# Shaping a minibinder against an acetolactate synthase small subunit

The target, an acetolactate synthase small subunit from Bacillota: MQNSRKVISILVDNKPNTLARISSLVGRRNYNIETITASETHMPGVTLITLVVTDTDPDVLDQIVAHIEKLEPVREVHVMDSTGGLYRELLLLKVIVDKDARSSLVEIAEVYRAKIIDLSRSSMIIELTGEPSKLDGFMDLMSEYELVEVCRTGVTGMNRGM

The starting minibinder: GRYRIVYVPITVYERGGRRYAHLSFNIRLFYERYRQEHGEGASRDELRRAAAEAVARALARFFRLSQ

Predicted structure:
């Protein structure tokens, strides 16, 4: 894995000032934020935010966590470690299919355990879920084909066990 | 590049008669789309400011939909 990714899980009360303060982190120079997701939780008025940061020194990571912890509506902040965390992104990729490319695309999808969710005479949509590095590798491989559209989410994640 | 980047930061879905919102913002993909629209010469500071503004708008909308 060439990029070092860290996943920060943030449990917050859903208030406008908190969400705006989180967004300002994106503009900070050394905070290399790659993705942000936000979901309602089973608790009313409580939001789960997941940040992914890349190539971040441990000191900078501590600074990011400390900055977030100081926000009044923040309930919990956790850095998910590689041994205890599960992470997934969703990718949808539309690619041009001609008669010469179809079988190779099907083979690639099978190797990656991807799903072909649409197939027409001239195009194919491939769905892939997995860790960010897997999706990056898939996109690198797919650069040999004529791509039409890309849609890729941010990371959602969960710690293993209790 | 040569392909269209589809960027849908907010999804609203329904389960058990309740409406839910989910925000998903891929900043790396945002930068790629920004460069497609505004040229390859954008500075890192310009990209960060643009992304921060876009994220702020998306989070504000997520907040309204989550009430």
């Amino acid at each position: 894995m060439q990029n070092s990714r860290k996943v920060i899980s943030i449990l917050v009360d859903n208030k406008p000032n908190t969400l705006a303060r989180i967004s300002s982190l994106v503009g900070r120079r050394n905070y290399n934020i790659e993705t942000i997701t936000a979901s309602e939780t089973h608790m009313p008025g409580v939001t789960l935010i997941t940040l992914v940061v890349t190539d971040t020194d441990p000191d900078v990571l501590d600074q990011i966590v400390a900055h977030i912890e100081k926000l009044e509506p923040v309930r919990e902040v956790h850095v998910m470690d590689s041994t205890g965390g599960l992470y997934r992104e969703l990718l949808l990729l539309k690619v041009i299919v001609d008669k010469d490319a179809r079988s190779s695309l099907v083979e690639i999808a099978e190797v990656y355990r991807a799903k072909i969710i649409d197939l027409s005479r001239s195009s194919m949509i491939i769905e892939l879920t997995g860790e960010p590095s897997k999706l990056d590798g898939f996109m690198d491989l797919m650069s040999e084909y004529e791509l039409v559209e890309v849609c890729r989410t941010g990371v959602t994640g969960m710690n293993r066990g209790m | 590049g040569r392909y269209r980047i589809v960027y849908v930061p907010i999804t609203v879905y329904e389960r058990g008669g309740r409406r839910y919102a989910h925000l998903s913002f891929n900043i790396r993909l945002f930068y790629e789309r920004y460069r497609q629209e505004h040229g390859e010469g954008a500075s890192r500071d310009e990209l960060r400011r643009a992304a921060a503004e876009a994220v702020a708008r998306a989070l504000a909308r997520f907040f309204r939909l989550s009430q």

The site spans two exposed target strands, Glu34 to Glu40 and Val148 to Arg152, and a neighbouring helix bearing Leu19, Ser23 and Val26. The binder pairs its own strands with these and lays its second helix alongside. All structures and outcomes here come from computed predictions, not measurements. Every change is to the binder, and each candidate is built on and compared with the current lead, initially the starting design.

## The helices and central strand

Q: Binder Arg48 rests against target Gly27 and Arg29, and Phe62 against target Ala38, Ser39 and Thr47. How does R48F + F62S fare?

A: It ranks far worse. The complex cannot be modelled with confidence, so new contacts are unknown. Trading a large ring for serine may leave a gap, but either change could be responsible.

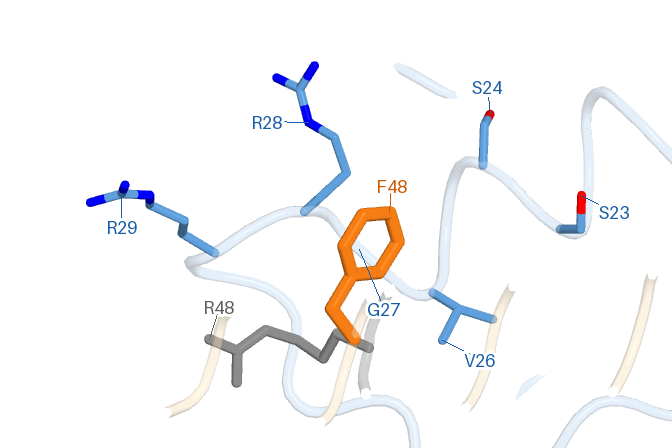
R48F near target Gly27 and Arg29, with the old side chain gray, the new one orange and target residues blue. These views use one predicted model apiece and draw its polar contacts as dashes; a bond that most other predictions lack is treated as absent in the text.

Q: Binder Arg28 forms salt bridges with target Glu34 and Asp136, while Ser66 touches target Glu40. What does R28Y + S66H do?

A: A much weaker binder is expected. His66 hydrogen-bonds to target Glu40, but Tyr28 merely leans on Glu34, and several hydrogen bonds elsewhere disappear. A neutral ring probably cannot replace a positive charge between two acids.

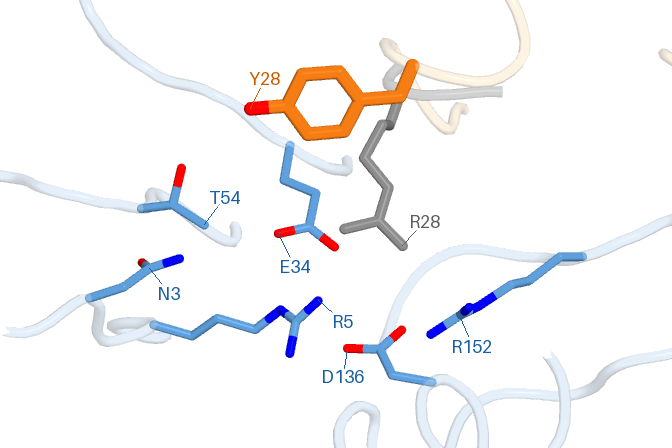
R28Y among target Arg5, Glu34, Asp136 and Arg152.

Q: Binder Ala21 bonds through its backbone to target Glu40, and Leu29 touches target Arg152. Where does A21S + L29Y land?

A: It ranks about level and is not kept. Ser21 preserves the backbone bond, which needs no particular side chain. Tyr29 additionally reaches target Val150, to no evident benefit.

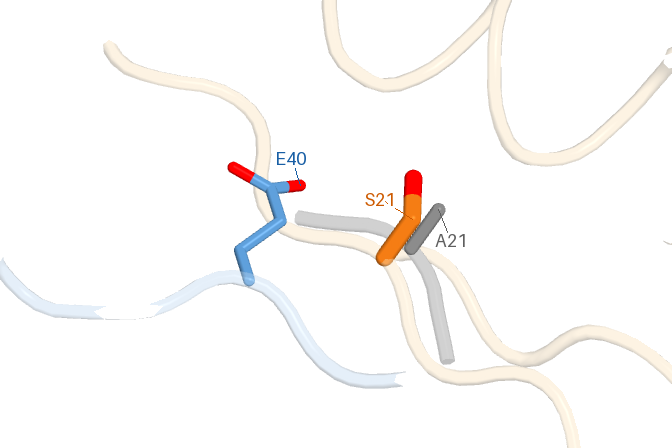
A21S beside target Glu40.

Q: Binder Phe25 pairs its backbone with target Ile36, and Ile27 sits against target Val26, Ile33 and Glu34. What follows from F25S + I27V?

A: The candidate ranks far worse. Both residues keep their backbone bonds, but Val27 no longer reaches target Ile33, and nearby hydrogen bonds to target Glu40, Thr153 and Gly154 are lost. Shedding hydrophobic bulk may unsettle the binder's central strand.

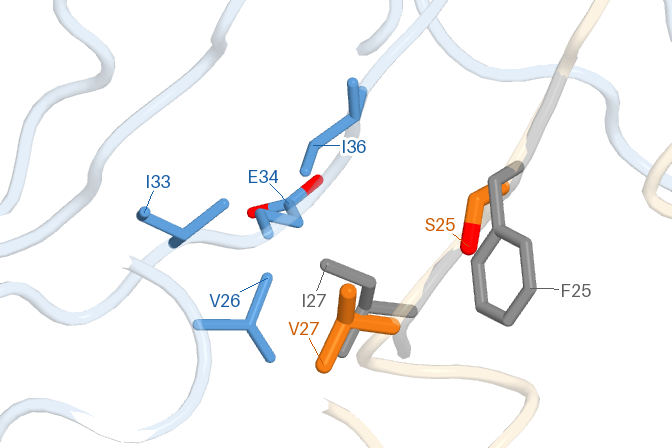
F25S + I27V with target Val26, Ile33, Glu34 and Ile36.

## The strand edges and flanking loops

Q: Binder Pro9 has no lasting target contact, and Phe63 lies against target Asn14, Lys15, Pro16 and Leu19. How does P9I + F63H compare?

A: It is expected to be a stronger binder and becomes the current lead. Ile9 touches target Cys151, as binder Val6 now does. His63 stays against target Pro16 and hydrogen-bonds to both the side chain and backbone of Asn14. A polar ring plausibly suits this loop, and replacing proline may regularize the binder's strand, but the two effects cannot be separated.

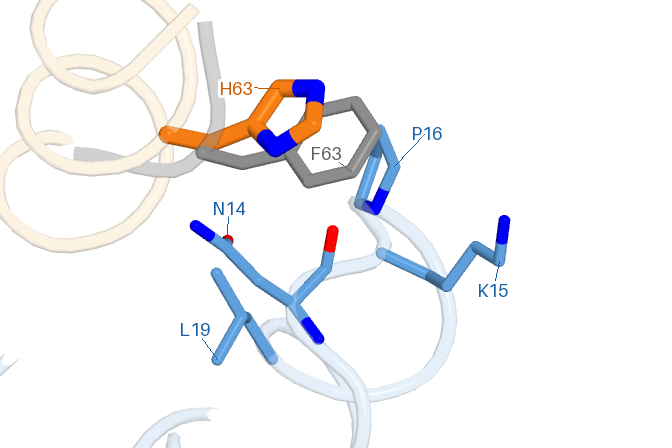
F63H with target Asn14, Lys15, Pro16 and Leu19.

Q: Binder Arg4 pairs with the backbone of target Val148 and Val150 and forms a salt bridge with Glu149. Phe25 bonds to and now rests on target Ile36. What about R4K + F25W?

A: This ranks worse. Lys4 keeps the backbone pairing but loses the salt bridge, while Trp25 retains its predecessor's contacts. Lysine's shorter reach may be the cost, though the bulkier tryptophan could also contribute.

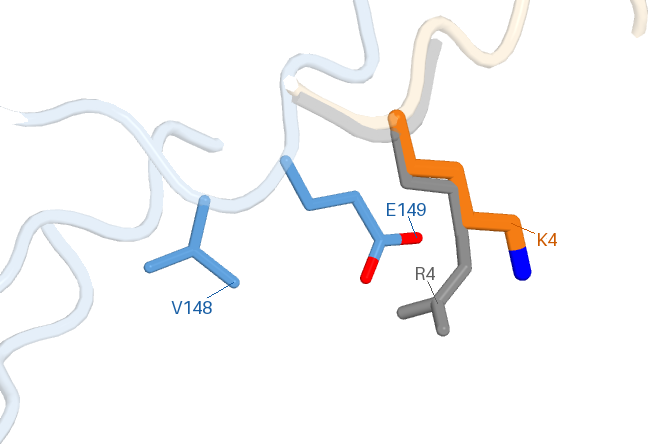
R4K beside target Val148 and Glu149.

Q: Binder Tyr3 covers target Leu147, Val148 and Val150, and Asp45 forms a salt bridge with target Arg29. What comes of Y3F + D45H?

A: The ranking barely moves, so the current lead stays. Phe3 covers the same nonpolar patch, suggesting the hydroxyl is dispensable. His45 leaves the target, and a new hydrogen bond from binder Arg48 to the backbone of target Gly27 may offset that loss.

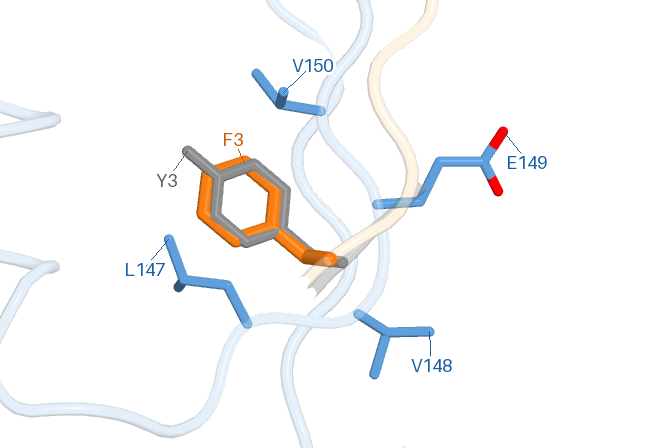
Y3F against target Leu147 through Val150.

Q: Binder Leu23 pairs with and touches target Ala38, while Phe62 meets target Ala38, Glu40 and Thr47. How does L23I + F62Y rank?

A: About the same, and it is set aside. Ile23 mirrors leucine's contacts. Tyr62 adds target Leu19 and Ser39 and hydrogen-bonds to Thr47 and the Glu40 backbone. Those bonds may only repay the cost of taking a hydroxyl out of water.

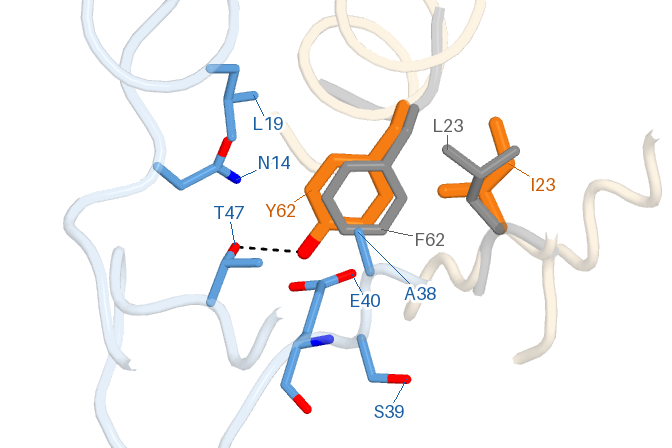
L23I + F62Y near target Leu19, Ala38, Glu40 and Thr47.

Q: Binder Val6 touches target Glu149 and Cys151 and pairs with Val150, while Phe25 lies along target Ile36. What is the effect of V6I + F25V?

A: The result is a near tie, leaving the current lead in place. Both residues keep their contacts, although binder Arg28 loses a backbone bond to target Glu34. Branched hydrophobic side chains suit strands, and position 25 apparently needs no ring.

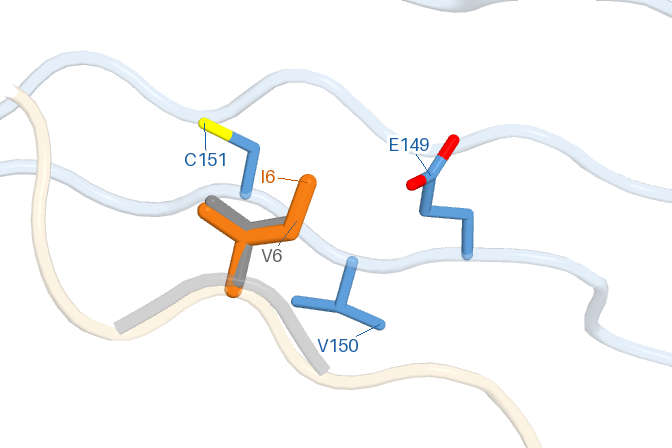
V6I beside target Glu149, Val150 and Cys151.

## The short helix and the sheet

Q: Binder Ile27 nestles against target Val26, Ile33 and Glu34, and Arg28 bridges target Glu34 and Asp136. What happens with I27R + R28F?

A: It is expected to be a far weaker binder. Arg27 hydrogen-bonds to the backbone of target Tyr31 and Ile33 but gives up isoleucine's packing. Phe28 touches Glu34 without either salt bridge. The likely trouble is a charge on a nonpolar patch and a nonpolar ring beside acids.

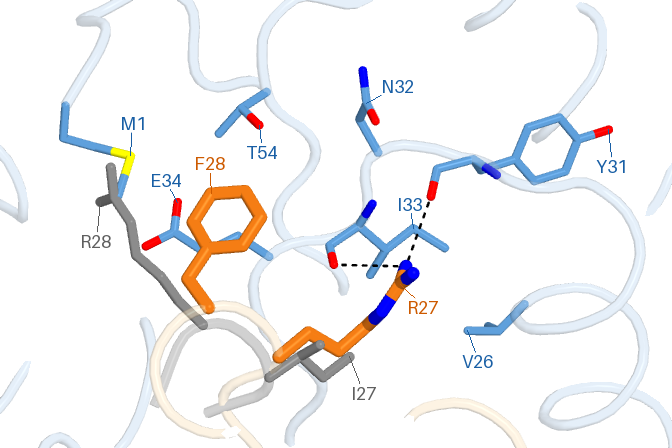
I27R + R28F with target Val26, Tyr31, Ile33 and Glu34.

Q: Binder Arg18 grazes target Pro44, and Leu23 meets target Ala38 with both backbone and side chain. How does R18V + L23S do?

A: It ranks on a par with the current lead, which stays. Val18 has no lasting target contact, and Ser23 keeps only the backbone bond. That bond appears to matter more than leucine's packing.

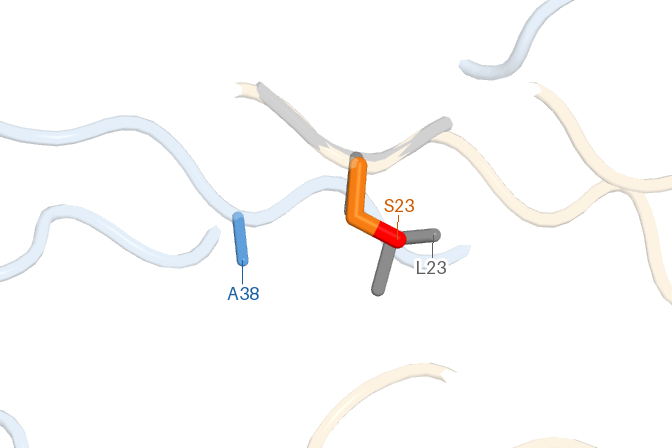
L23S opposite target Ala38.

Q: Binder Ile9 touches target Cys151, while Gly41 sits in a loop without steady target contact. Where does I9Q + G41D fall?

A: It makes little difference and is not adopted. Gln9 still touches target Cys151, and Asp41 gains no partner. Position 9 seems not to require a hydrophobic side chain.

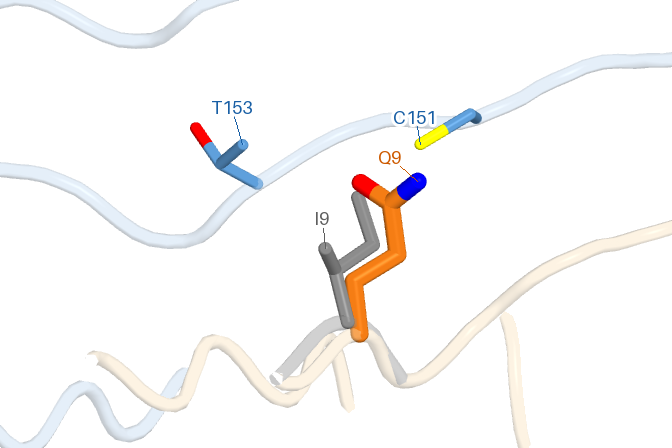
I9Q near target Cys151 and Thr153.

Q: Binder Ile9 rests on target Cys151, and Phe62 on target Ala38, Glu40 and Thr47. What results from I9P + F62R?

A: The candidate ranks worse. Pro9 touches target Cys151 and Thr153. Arg62 gains a salt bridge with Glu40 and hydrogen bonds to Ala38 and Thr47, but binder Leu59 loses target Ser23 and Ser66 loses target Asn14. Arginine may fill this spot less well than a ring, or proline may disturb the strand.

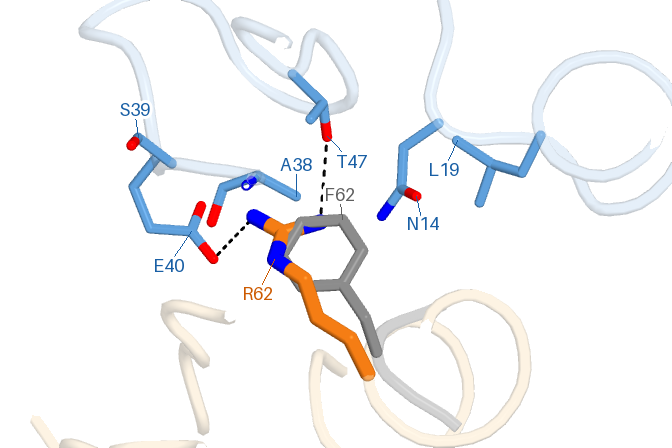
F62R among target Ala38, Ser39, Glu40 and Thr47.

## The face of the target helix and its neighbours

Q: Binder Val8 makes no steady target contact, and Leu59 touches target Leu19 and Ser23. How does V8E + L59F compare?

A: It ranks better and takes over as the current lead. Phe59 keeps both contacts and extends to target Ile22, Ile36 and Ile49, while Glu8 stays clear of the target. Filling this hydrophobic pocket between helix and sheet is the likeliest explanation, although neither change is tested alone.

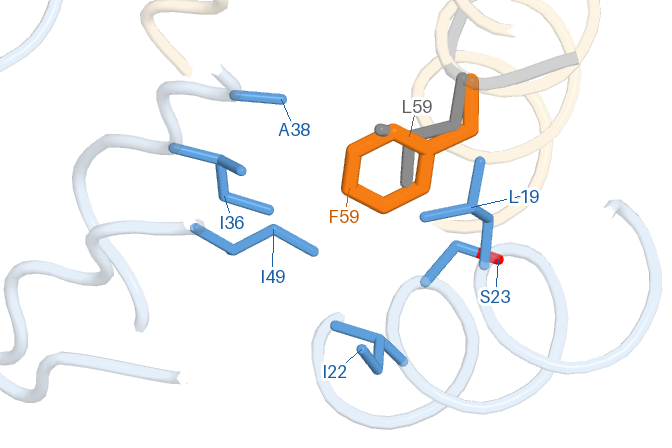
L59F among target Leu19, Ile22, Ser23, Ile36 and Ile49.

Q: Binder Leu23 now meets target Ala38 only through its backbone, and Ser66 hydrogen-bonds to target Asn14 and Glu40. What does L23H + S66A bring?

A: A weaker binder is expected. His23 keeps the backbone bond, but Ala66 only touches target Glu40, and binder Phe59 loses target Ile22. The missing hydroxyl is a plausible cause, though histidine may also crowd its neighbours.

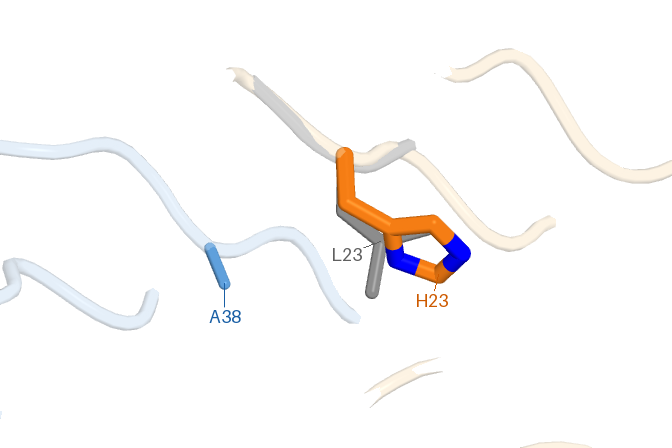
L23H opposite target Ala38.

Q: Binder Ile27 contacts target Val26, Ile33, Glu34 and Ile36, and Arg28 holds its salt bridges to target Glu34 and Asp136. How does I27F + R28F fare?

A: It ranks far worse. Phe27 keeps those contacts and adds target Thr35, but Phe28 scarcely reaches Glu34. Every candidate with a ring at position 28 fares badly, which points to the lost salt bridges, though each carries a second change.

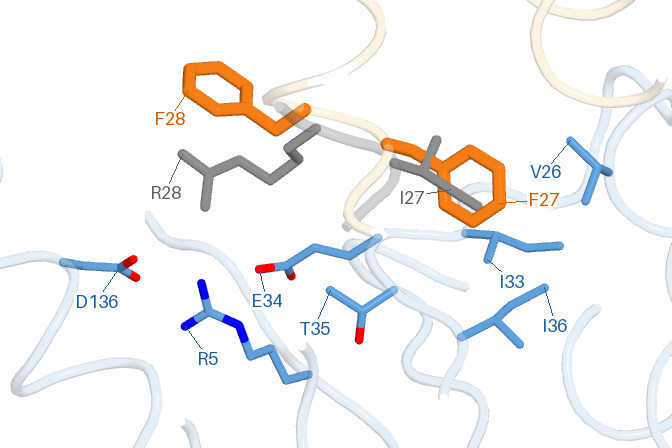
I27F + R28F with target Val26, Ile33, Glu34, Ile36 and Asp136.

Q: Binder Arg18 brushes target Pro44, and Val55 sits against target Ser23, Val26 and Ile36. What about R18K + V55P?

A: This is expected to be a much weaker binder. Lys18 has no steady target contact, Pro55 only skims valine's former partners, and binder Ala52 loses target Val26. Since an earlier candidate tolerates losing Arg18, proline distorting the helix is the likelier cause.

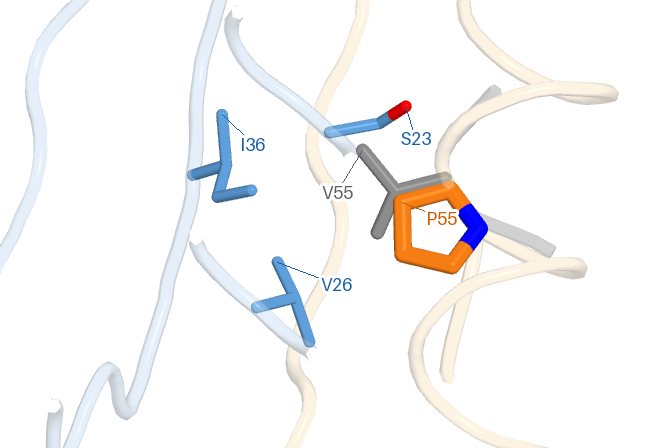
V55P facing target Ser23, Val26 and Ile36.

## What this target wants

The best design carries V8E + P9I + L59F + F63H and ranks far better than the start, with a confidently predicted interface.

Its sequence: GRYRIVYEIITVYERGGRRYAHLSFNIRLFYERYRQEHGEGASRDELRRAAAEAVARAFARFHRLSQ

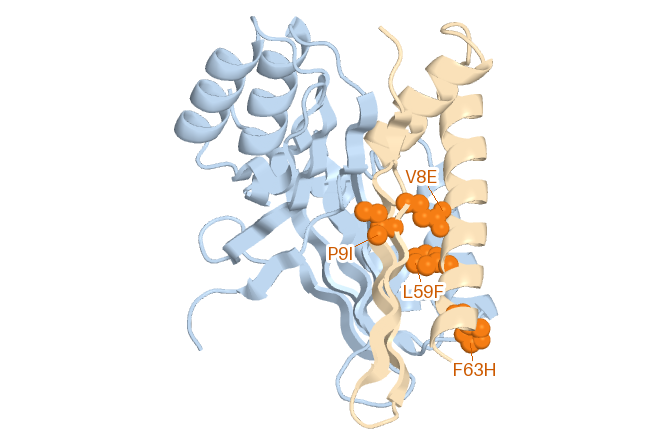
The final complex, target pale blue and binder pale orange, with side chains that differ from the start as orange spheres.

The predictions favor backbone pairing along both target strands, from binder positions 4 and 6 to one and 23, 25 and 27 to the other. Nonpolar side chains complete the fit: Ile27 and Val55 against target Val26 and Ile36, Phe59 in the pocket by target Ile22 and Ile49, and an aromatic ring at 62 over target Ala38 and Thr47. Around them, the favored polar residues are binder Arg28 for target Glu34 and Asp136, Arg4 for target Glu149, His63 for target Asn14, and Ser66 for target Asn14 and Glu40.

Because changes come in pairs, these assignments remain inferences. Binder positions 18, 21, 29, 41 and 45 appear tolerant. The predictions argue against rings at 28, a charge at 27, serine at 25 or 62, and proline in the helix at 55.